The target is the SLH domain-containing protein from Filifactor alocis.

Target sequence: MNHHLVEGYPDKTFRANRNMTRAEWITVLQSLQNNVELTSDEEEELLSRFKDKDSIPYWARKAVAGTVQSGLISGFDNRIYADRPISRAEIAGTLYRLLYQ

Starting minibinder: QSFEKLIKELKKLAKAFSKKDRKIIMKRVDKLERIYKKVEKLFNSSDSGPSSKQKYIAEDIKEALEDLAEELIAELAKERAKKKKKKKKK

The two are predicted to dock like this:
């Protein structure tokens, strides 16, 4: 018995594990930029503008705040949509912004 | 390796620009290389190896970085051609 995350047999469960969420991408993106540590107060202020801030997983909050502060992530209509799948176009766009900072 | 080839082409193209512009271009090329290496390190740090999901994520990011390098090559080649036309007019 192996975990669903382990590479292996091509089937529907293997394909279902391939999609990265926006929160997951934002966490990777934060690790790729210069890391300026945010206080809890700074984090809360940066996240307060988003209508869906309570849906952001706890483990992603610092990364969302950090990437919003640096301008890599701005959200859509004041929402982050943390649990949505990330698109290839969004990965490319955020990397472009990272490269040209 | 495709990324290494793209970086070599970028460095070659940068030589056709002024010293000021070349410094800016090389700073960006160096940053692109650093990001690519960080991606490789980030997804190869586990002693048990990357999961299938991590492997696909790493490949998607690397492909996006290669696309960015190709776009930068095209931009620099276009700017070089523009400079040659302006020099002929002068």
């Amino acid at each position: 018995m192996n975990h669903h995350l382990v590479e292996g047999y091509p089937d529907k469960t293997f394909r279902a594990n391939r999609n990265m969420t926006r929160a997951e991408w934002i966490t990777v993106l934060q690790s790729l930029q210069n890391n300026v540590e945010l206080t809890s107060d700074e984090e809360e202020e940066l996240l307060s503008r988003f209508k869906d801030k309570d849906s952001i997983p706890y483990w992603a909050r610092k990364a969302v705040a950090g990437t919003v502060q640096s301008g890599l992530i701005s959200g859509f209509d004041n929402r982050i949509y943390a649990d949505r799948p990330i698109s290839r176009a969004e990965i490319a766009g955020t990397l472009y912004r990272l490269l040209y900072q | 390796q495709s990324f290494e080839k793209l970086i070599k082409e970028l460095k070659k193209l940068a030589k056709a620009f002024s010293k000021k512009d070349r410094k800016i271009i090389m700073k960006r090329v160096d940053k692109l290389e650093r990001i690519y290496k960080k991606v490789e390190k980030l997804f190869n740090s586990s002693d048990s190896g990357p999961s299938s999901k991590q492997k696909y994520i790493a490949e998607d990011i690397k492909e996006a970085l290669e696309d960015l390098a190709e776009e930068l090559i095209a931009e620099l080649a276009k700017e070089r051609a523009k400079k040659k036309k302006k020099k002929k007019k002068k």

All structures and binding outcomes here are computed predictions, not measurements.

Does the I57V, L68A variant outperform the incumbent, which is the starting design? No, it is predicted to bind far more weakly. Both mutations lie in binder helix 3. Val57 keeps isoleucine's contact with target Met20, but where Leu68 rested against target Leu95 and Tyr96, alanine only grazes Leu99. Uncovering that hydrophobic patch is probably the larger cost.

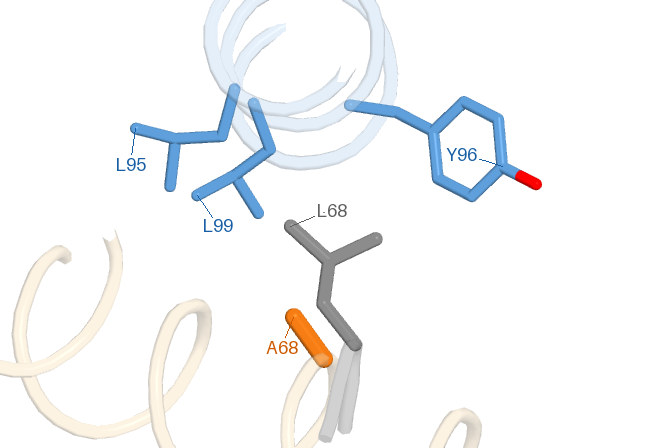
L68A beside target Leu95, Tyr96 and Leu99, with the old side chain gray, the new one orange and target residues blue. Throughout, dashed lines are the polar contacts of just the one model drawn; the discussion ignores those that don't recur across predictions.

Is L32M with L42P a good or bad idea for binding? Bad; predicted binding drops. In binder helix 2, Met32 still meets target Leu99, while Pro42 gives up leucine's light touch on target Val28 and Ser31. The binder also shifts on the target. Proline lacks the backbone hydrogen a helix needs, so distortion is a plausible cause.

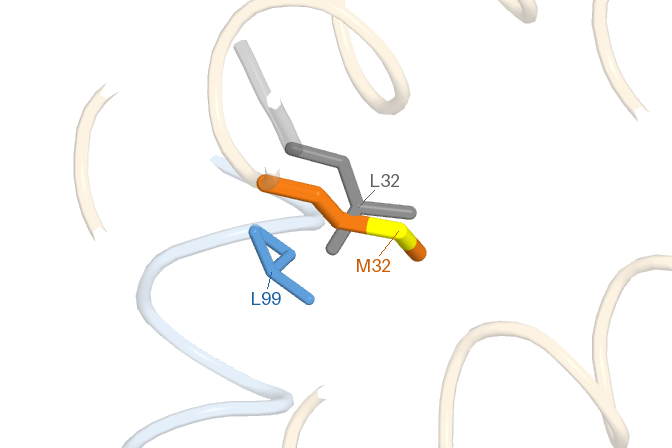
L32M next to target Leu99.

True or false: the V39P, Y56L variant binds less tightly than the incumbent. True, its modeled binding is weaker. Pro39 in helix 2 loses valine's contact with target Leu32. In helix 3, Tyr56 lay against target Phe14 and Arg18, whereas leucine just brushes Arg18. A new salt bridge from binder Asp60 to that arginine apparently cannot compensate.

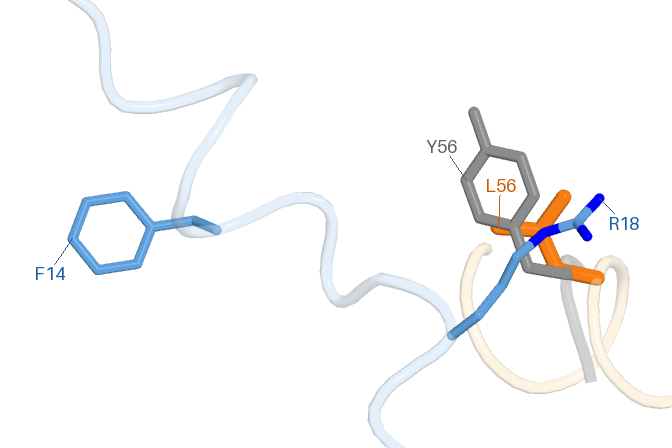
Y56L with target Phe14 and Arg18.

Does the L32I, D60T variant beat the incumbent at binding? No, it is predicted to underperform. Binder Ile32 stays against target Leu99. On helix 3, however, Asp60 paired its negative charge with target Arg88, and neutral threonine only skims Arg88 and Ile91. Losing the salt bridge likely contributes.

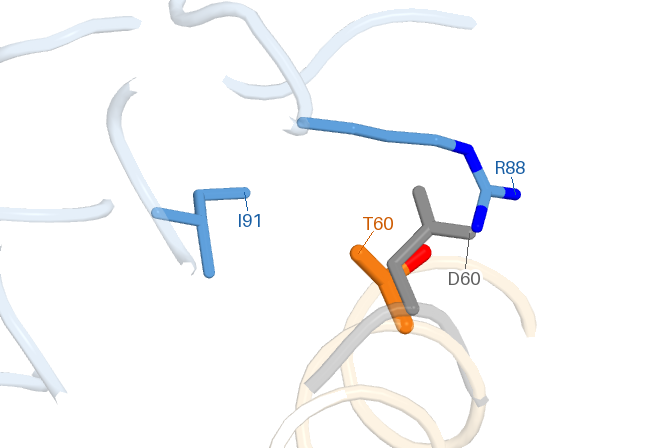
D60T near target Arg88 and Ile91.

K38L plus S52R: good or bad for binding? Bad; computed affinity falls sharply. Leu38 in helix 2 still touches target Leu32 but has no amine to maintain lysine's hydrogen bond to that residue's backbone. In helix 3, small Ser52 sat against target Phe14, while long, charged arginine finds no stable partner. Either loss could matter.

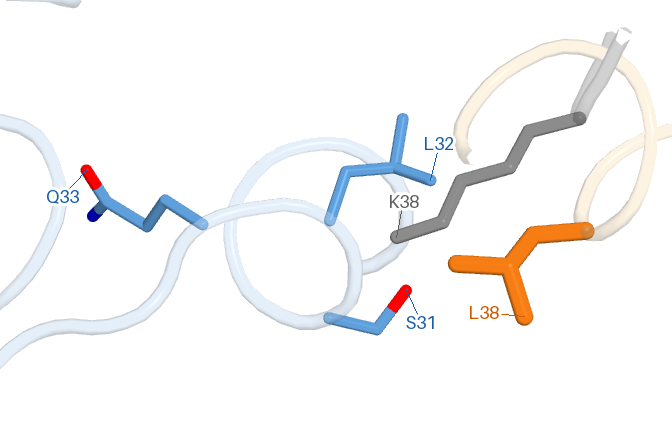
K38L alongside target Ser31, Leu32 and Gln33.

True or false: K53Q with I61L loosens binding relative to the incumbent. True, according to the prediction. Lys53 in helix 3 formed a salt bridge with target Glu24, which glutamine exchanges for a hydrogen bond to the backbone of target Asn17. Further along the helix, Leu61 preserves the contact with target Trp25, though binder Tyr56 leaves target Arg18. The missing charge is a reasonable suspect.

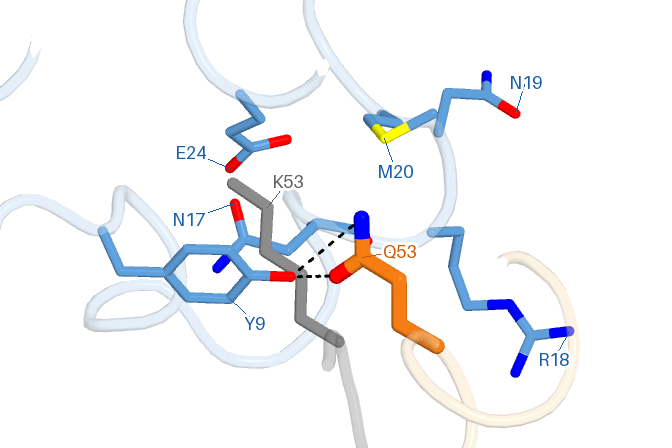
K53Q among target Asn17, Arg18, Asn19 and Glu24.

Does the K31Q, K53L variant outperform the incumbent? No, its predicted binding is much weaker. Gln31 in helix 2 stays on target Leu99 but loses lysine's hydrogen bond to the Leu98 backbone. Binder Leu53 puts hydrocarbon against target Glu24 where a salt bridge had been. The binder changes position, perhaps because each of these helices has lost a polar anchor.

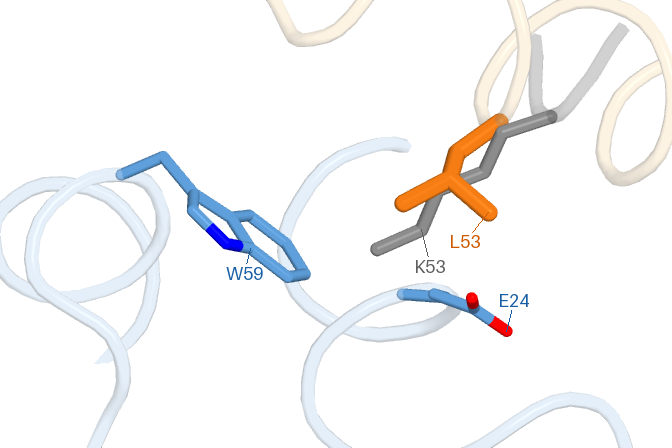
K53L with target Glu24 and Trp59, the old binder overlaid on the new pose.

Is pairing L32V with L42F a good move for binding? No, modeled affinity drops steeply. Binder Val32 retains target Leu99, and Phe42 presses on target Val28 and Ser31, which leucine hardly reached. Elsewhere, binder Arg28 leaves target Leu99 and binder Lys53 leaves target Asn17, but milder setbacks share those losses. The contacts do not explain so large a drop.

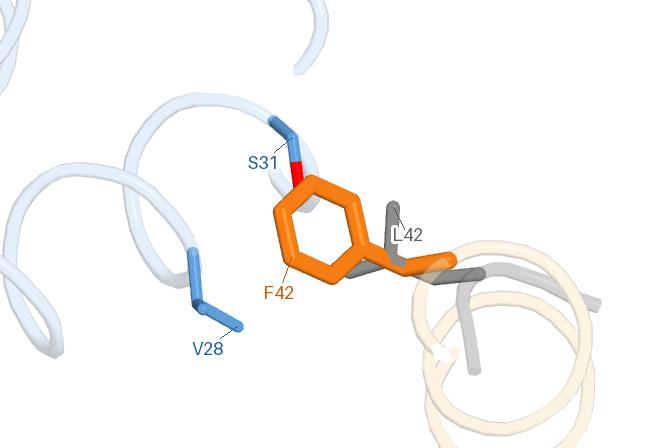
L42F facing target Val28 and Ser31.

True or false: the K31R, I35V variant holds the target less tightly than the incumbent. True, and by a wide predicted margin. On helix 2, Arg31 keeps the hydrogen bond to the backbone of target Leu98, and the smaller Val35 touches target Leu99 as well as Leu98. Only binder Arg28's contact with Leu99 disappears, leaving the size of the penalty unexplained.

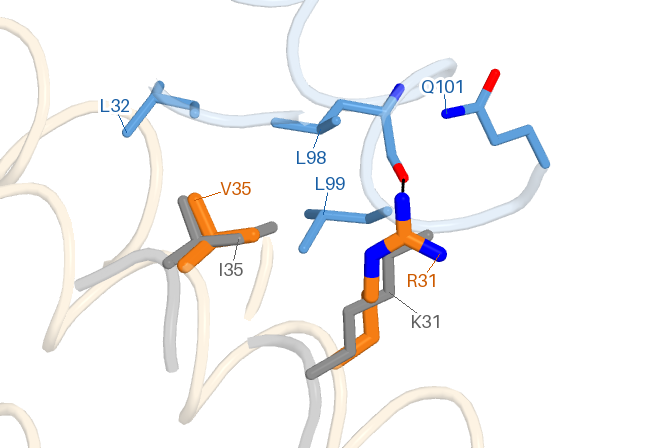
K31R and I35V around target Leu32, Leu98 and Leu99.

Does R28K with Y56F improve on the incumbent? No, it is expected to bind less well. Arg28 in helix 2 spanned target Leu99 and Tyr100, but lysine reaches only Tyr100. Binder Phe56 keeps target Arg18 and loses Phe14. Arginine's broad tip and tyrosine's hydroxyl may help seat these side chains. The starting design remains the incumbent.

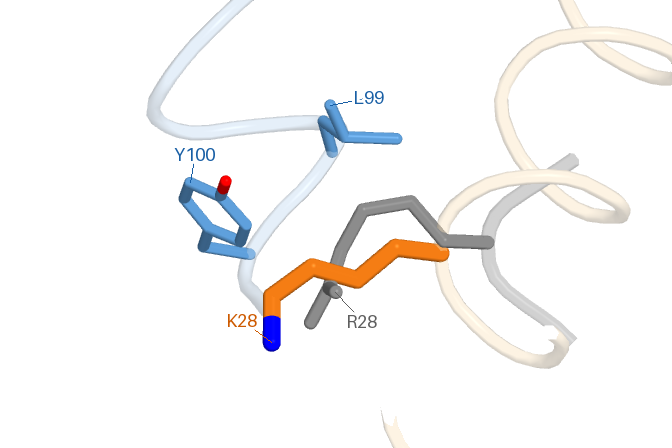
R28K by target Leu99 and Tyr100.

K53R with I57F: good idea or bad idea for binding? Good; predicted affinity rises. Binder Arg53 gives up target Asn17 but preserves the salt bridge to Glu24. One turn along helix 3, Ile57 touched only target Met20, whereas phenylalanine reaches Asn19 and Glu24 too. A broader ring beside an intact charge pair plausibly fits better, though neither mutation is tested alone. Both carry forward into the new incumbent.

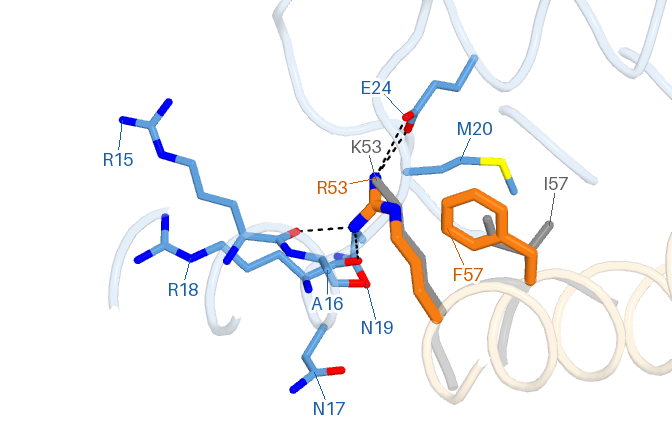
K53R and I57F with target Asn17, Asn19, Met20 and Glu24.

True or false: adding I35M and A64H weakens the incumbent's binding. False; it is predicted to bind more tightly. Flexible Met35 extends the binder's contact from target Leu98 to Leu99. In helix 3, Ala64 scarcely reached target Ile91 and Leu95, while histidine settles against Arg88 and Ile91. Binder Ile61 also gains target Val28.

The added packing seems to outweigh losing binder Lys38's hydrogen bond to target Leu32 and binder Glu63's salt bridge to target Arg88. Val35 also reached Leu99 in a variant that fared much worse, so that contact alone guarantees nothing. Both mutations join the incumbent.

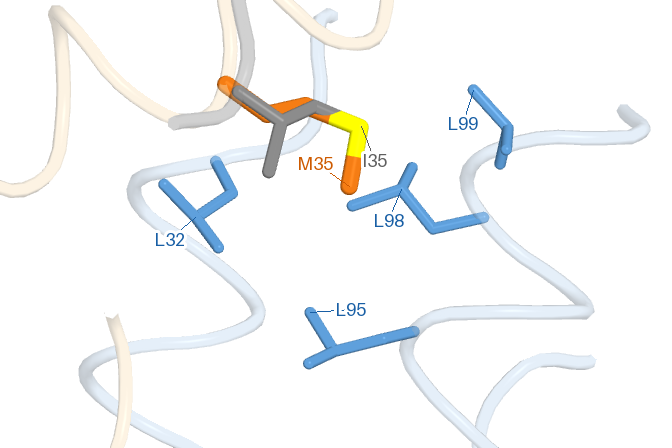
I35M amid target Leu32, Leu95, Leu98 and Leu99.

Does the V39P, F57R variant outperform this incumbent? No, computed binding is far weaker. Binder Pro39 again loses target Leu32. Binder Arg57 stays on target Met20 and even forms a salt bridge with Glu24, but binder Met35 and Ile61 lose their recently gained contacts. Helix strain from proline, removal of the aromatic ring, or both may be responsible.

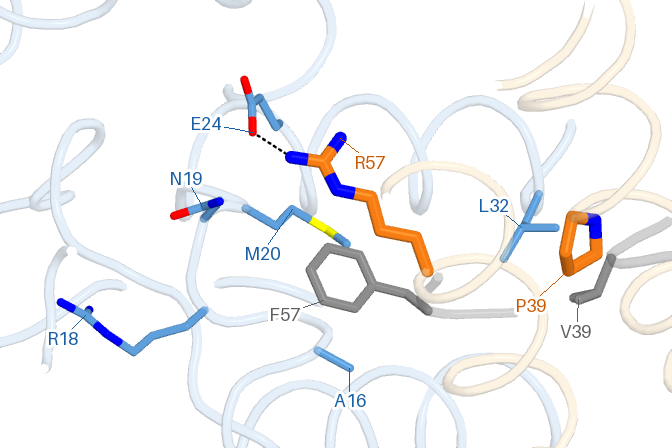
F57R and V39P with target Met20, Glu24 and Leu32.

Is L42A with I61G good or bad for binding? Bad; predicted affinity falls a long way. Binder Leu42 touched target Ser31, and Ile61 nestled among target Met20, Trp25 and Val28. Neither replacement keeps a lasting contact. Glycine probably leaves a hydrophobic hollow unfilled and may also loosen helix 3.

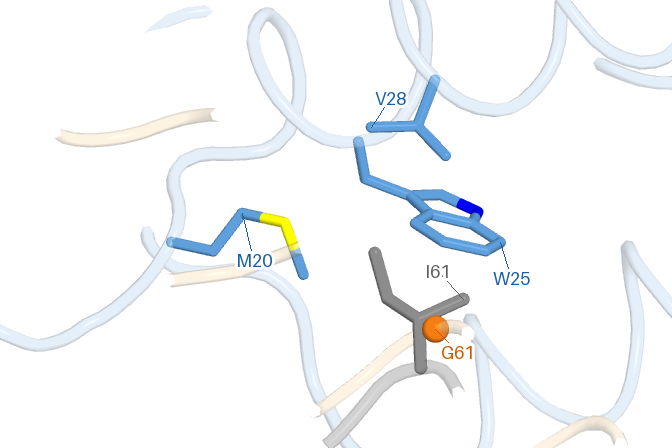
I61G opposite target Met20, Trp25 and Val28.

True or false: the L42M, Q54M variant binds less tightly than the incumbent. False; modeled binding is roughly equal. Binder position 42 trades target Ser31 for Val28, which Met54 also reaches from a previously unengaged spot on helix 3. Meanwhile, binder Met35 loses target Leu99 and binder Val39 loses target Leu32. Gains and losses seem to cancel, and the incumbent stays.

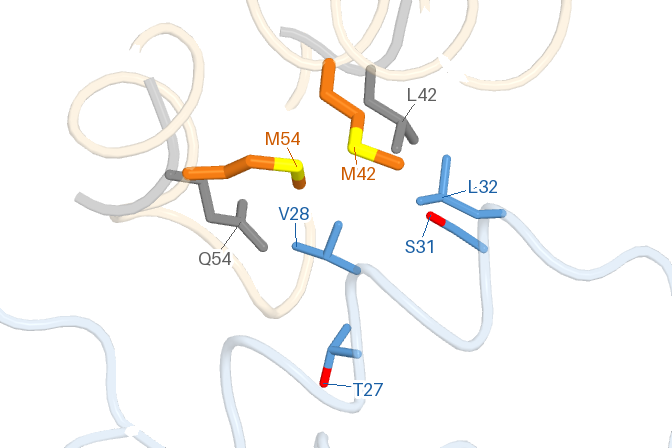
L42M and Q54M near target Val28, Ser31 and Leu32.

Does L32M with R53F outdo the incumbent? No, it is predicted to bind far less tightly. Binder Met32 maintains the contact with target Leu99. Binder Arg53 supplied a salt bridge to target Glu24 and, in the incumbent, a hydrogen bond to the Asn19 backbone. Phenylalanine merely leans on Glu24, probably leaving that acid partly buried without a compensating charge.

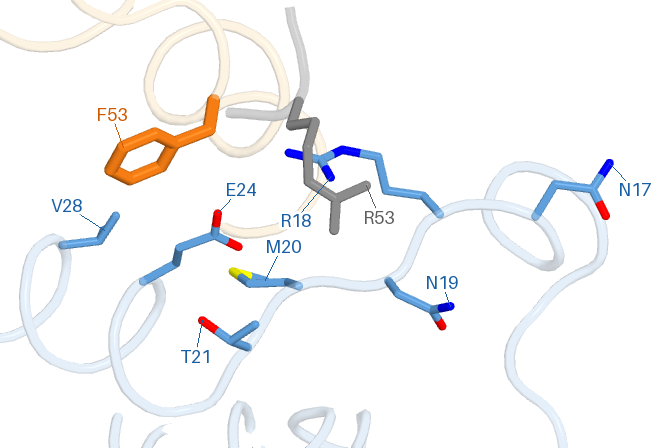
R53F beside target Asn19, Met20 and Glu24.

The best design overall carries I35M, K53R, I57F and A64H. Its interface is confidently modeled, and it is predicted to bind better than the start.

Final sequence: QSFEKLIKELKKLAKAFSKKDRKIIMKRVDKLERMYKKVEKLFNSSDSGPSSRQKYFAEDIKEHLEDLAEELIAELAKERAKKKKKKKKK

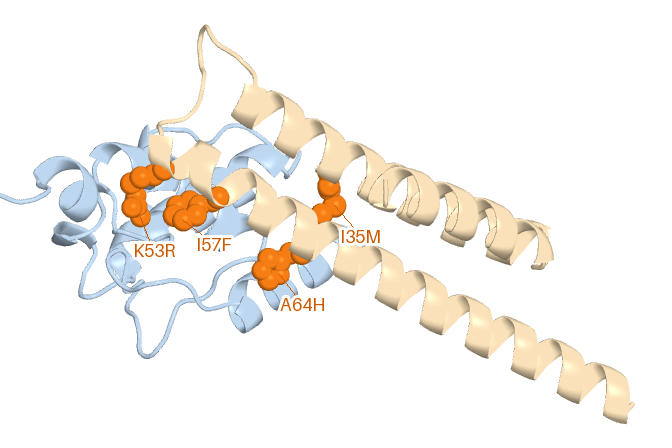
The final complex, with the target pale blue, the binder pale orange and the mutated side chains as orange spheres.

Against this target, the predictions favor two helices with well-filled hydrophobic contacts and a few polar anchors, although paired mutations make each residue's role an inference. On binder helix 3, they favor a positive charge at 53 facing target Glu24, since every variant with a neutral residue there fares worse. They also favor an aromatic ring at 57 over target Met20, a branched hydrophobic residue at 61 against target Trp25 and Val28, histidine at 64 by target Arg88 and Ile91, and leucines at 65 and 68 around target Leu95.

On binder helix 2, the preferred set is Arg28, Lys31, Leu32 and Met35 along target Leu98 to Tyr100, with the lysine bonding to the backbone, and Lys38, Val39 and Leu42 over target Ser31 and Leu32. The predictions argue against prolines in this helix, against shrinking binder residues 61 or 68, and against assuming that a conservative mutation is harmless.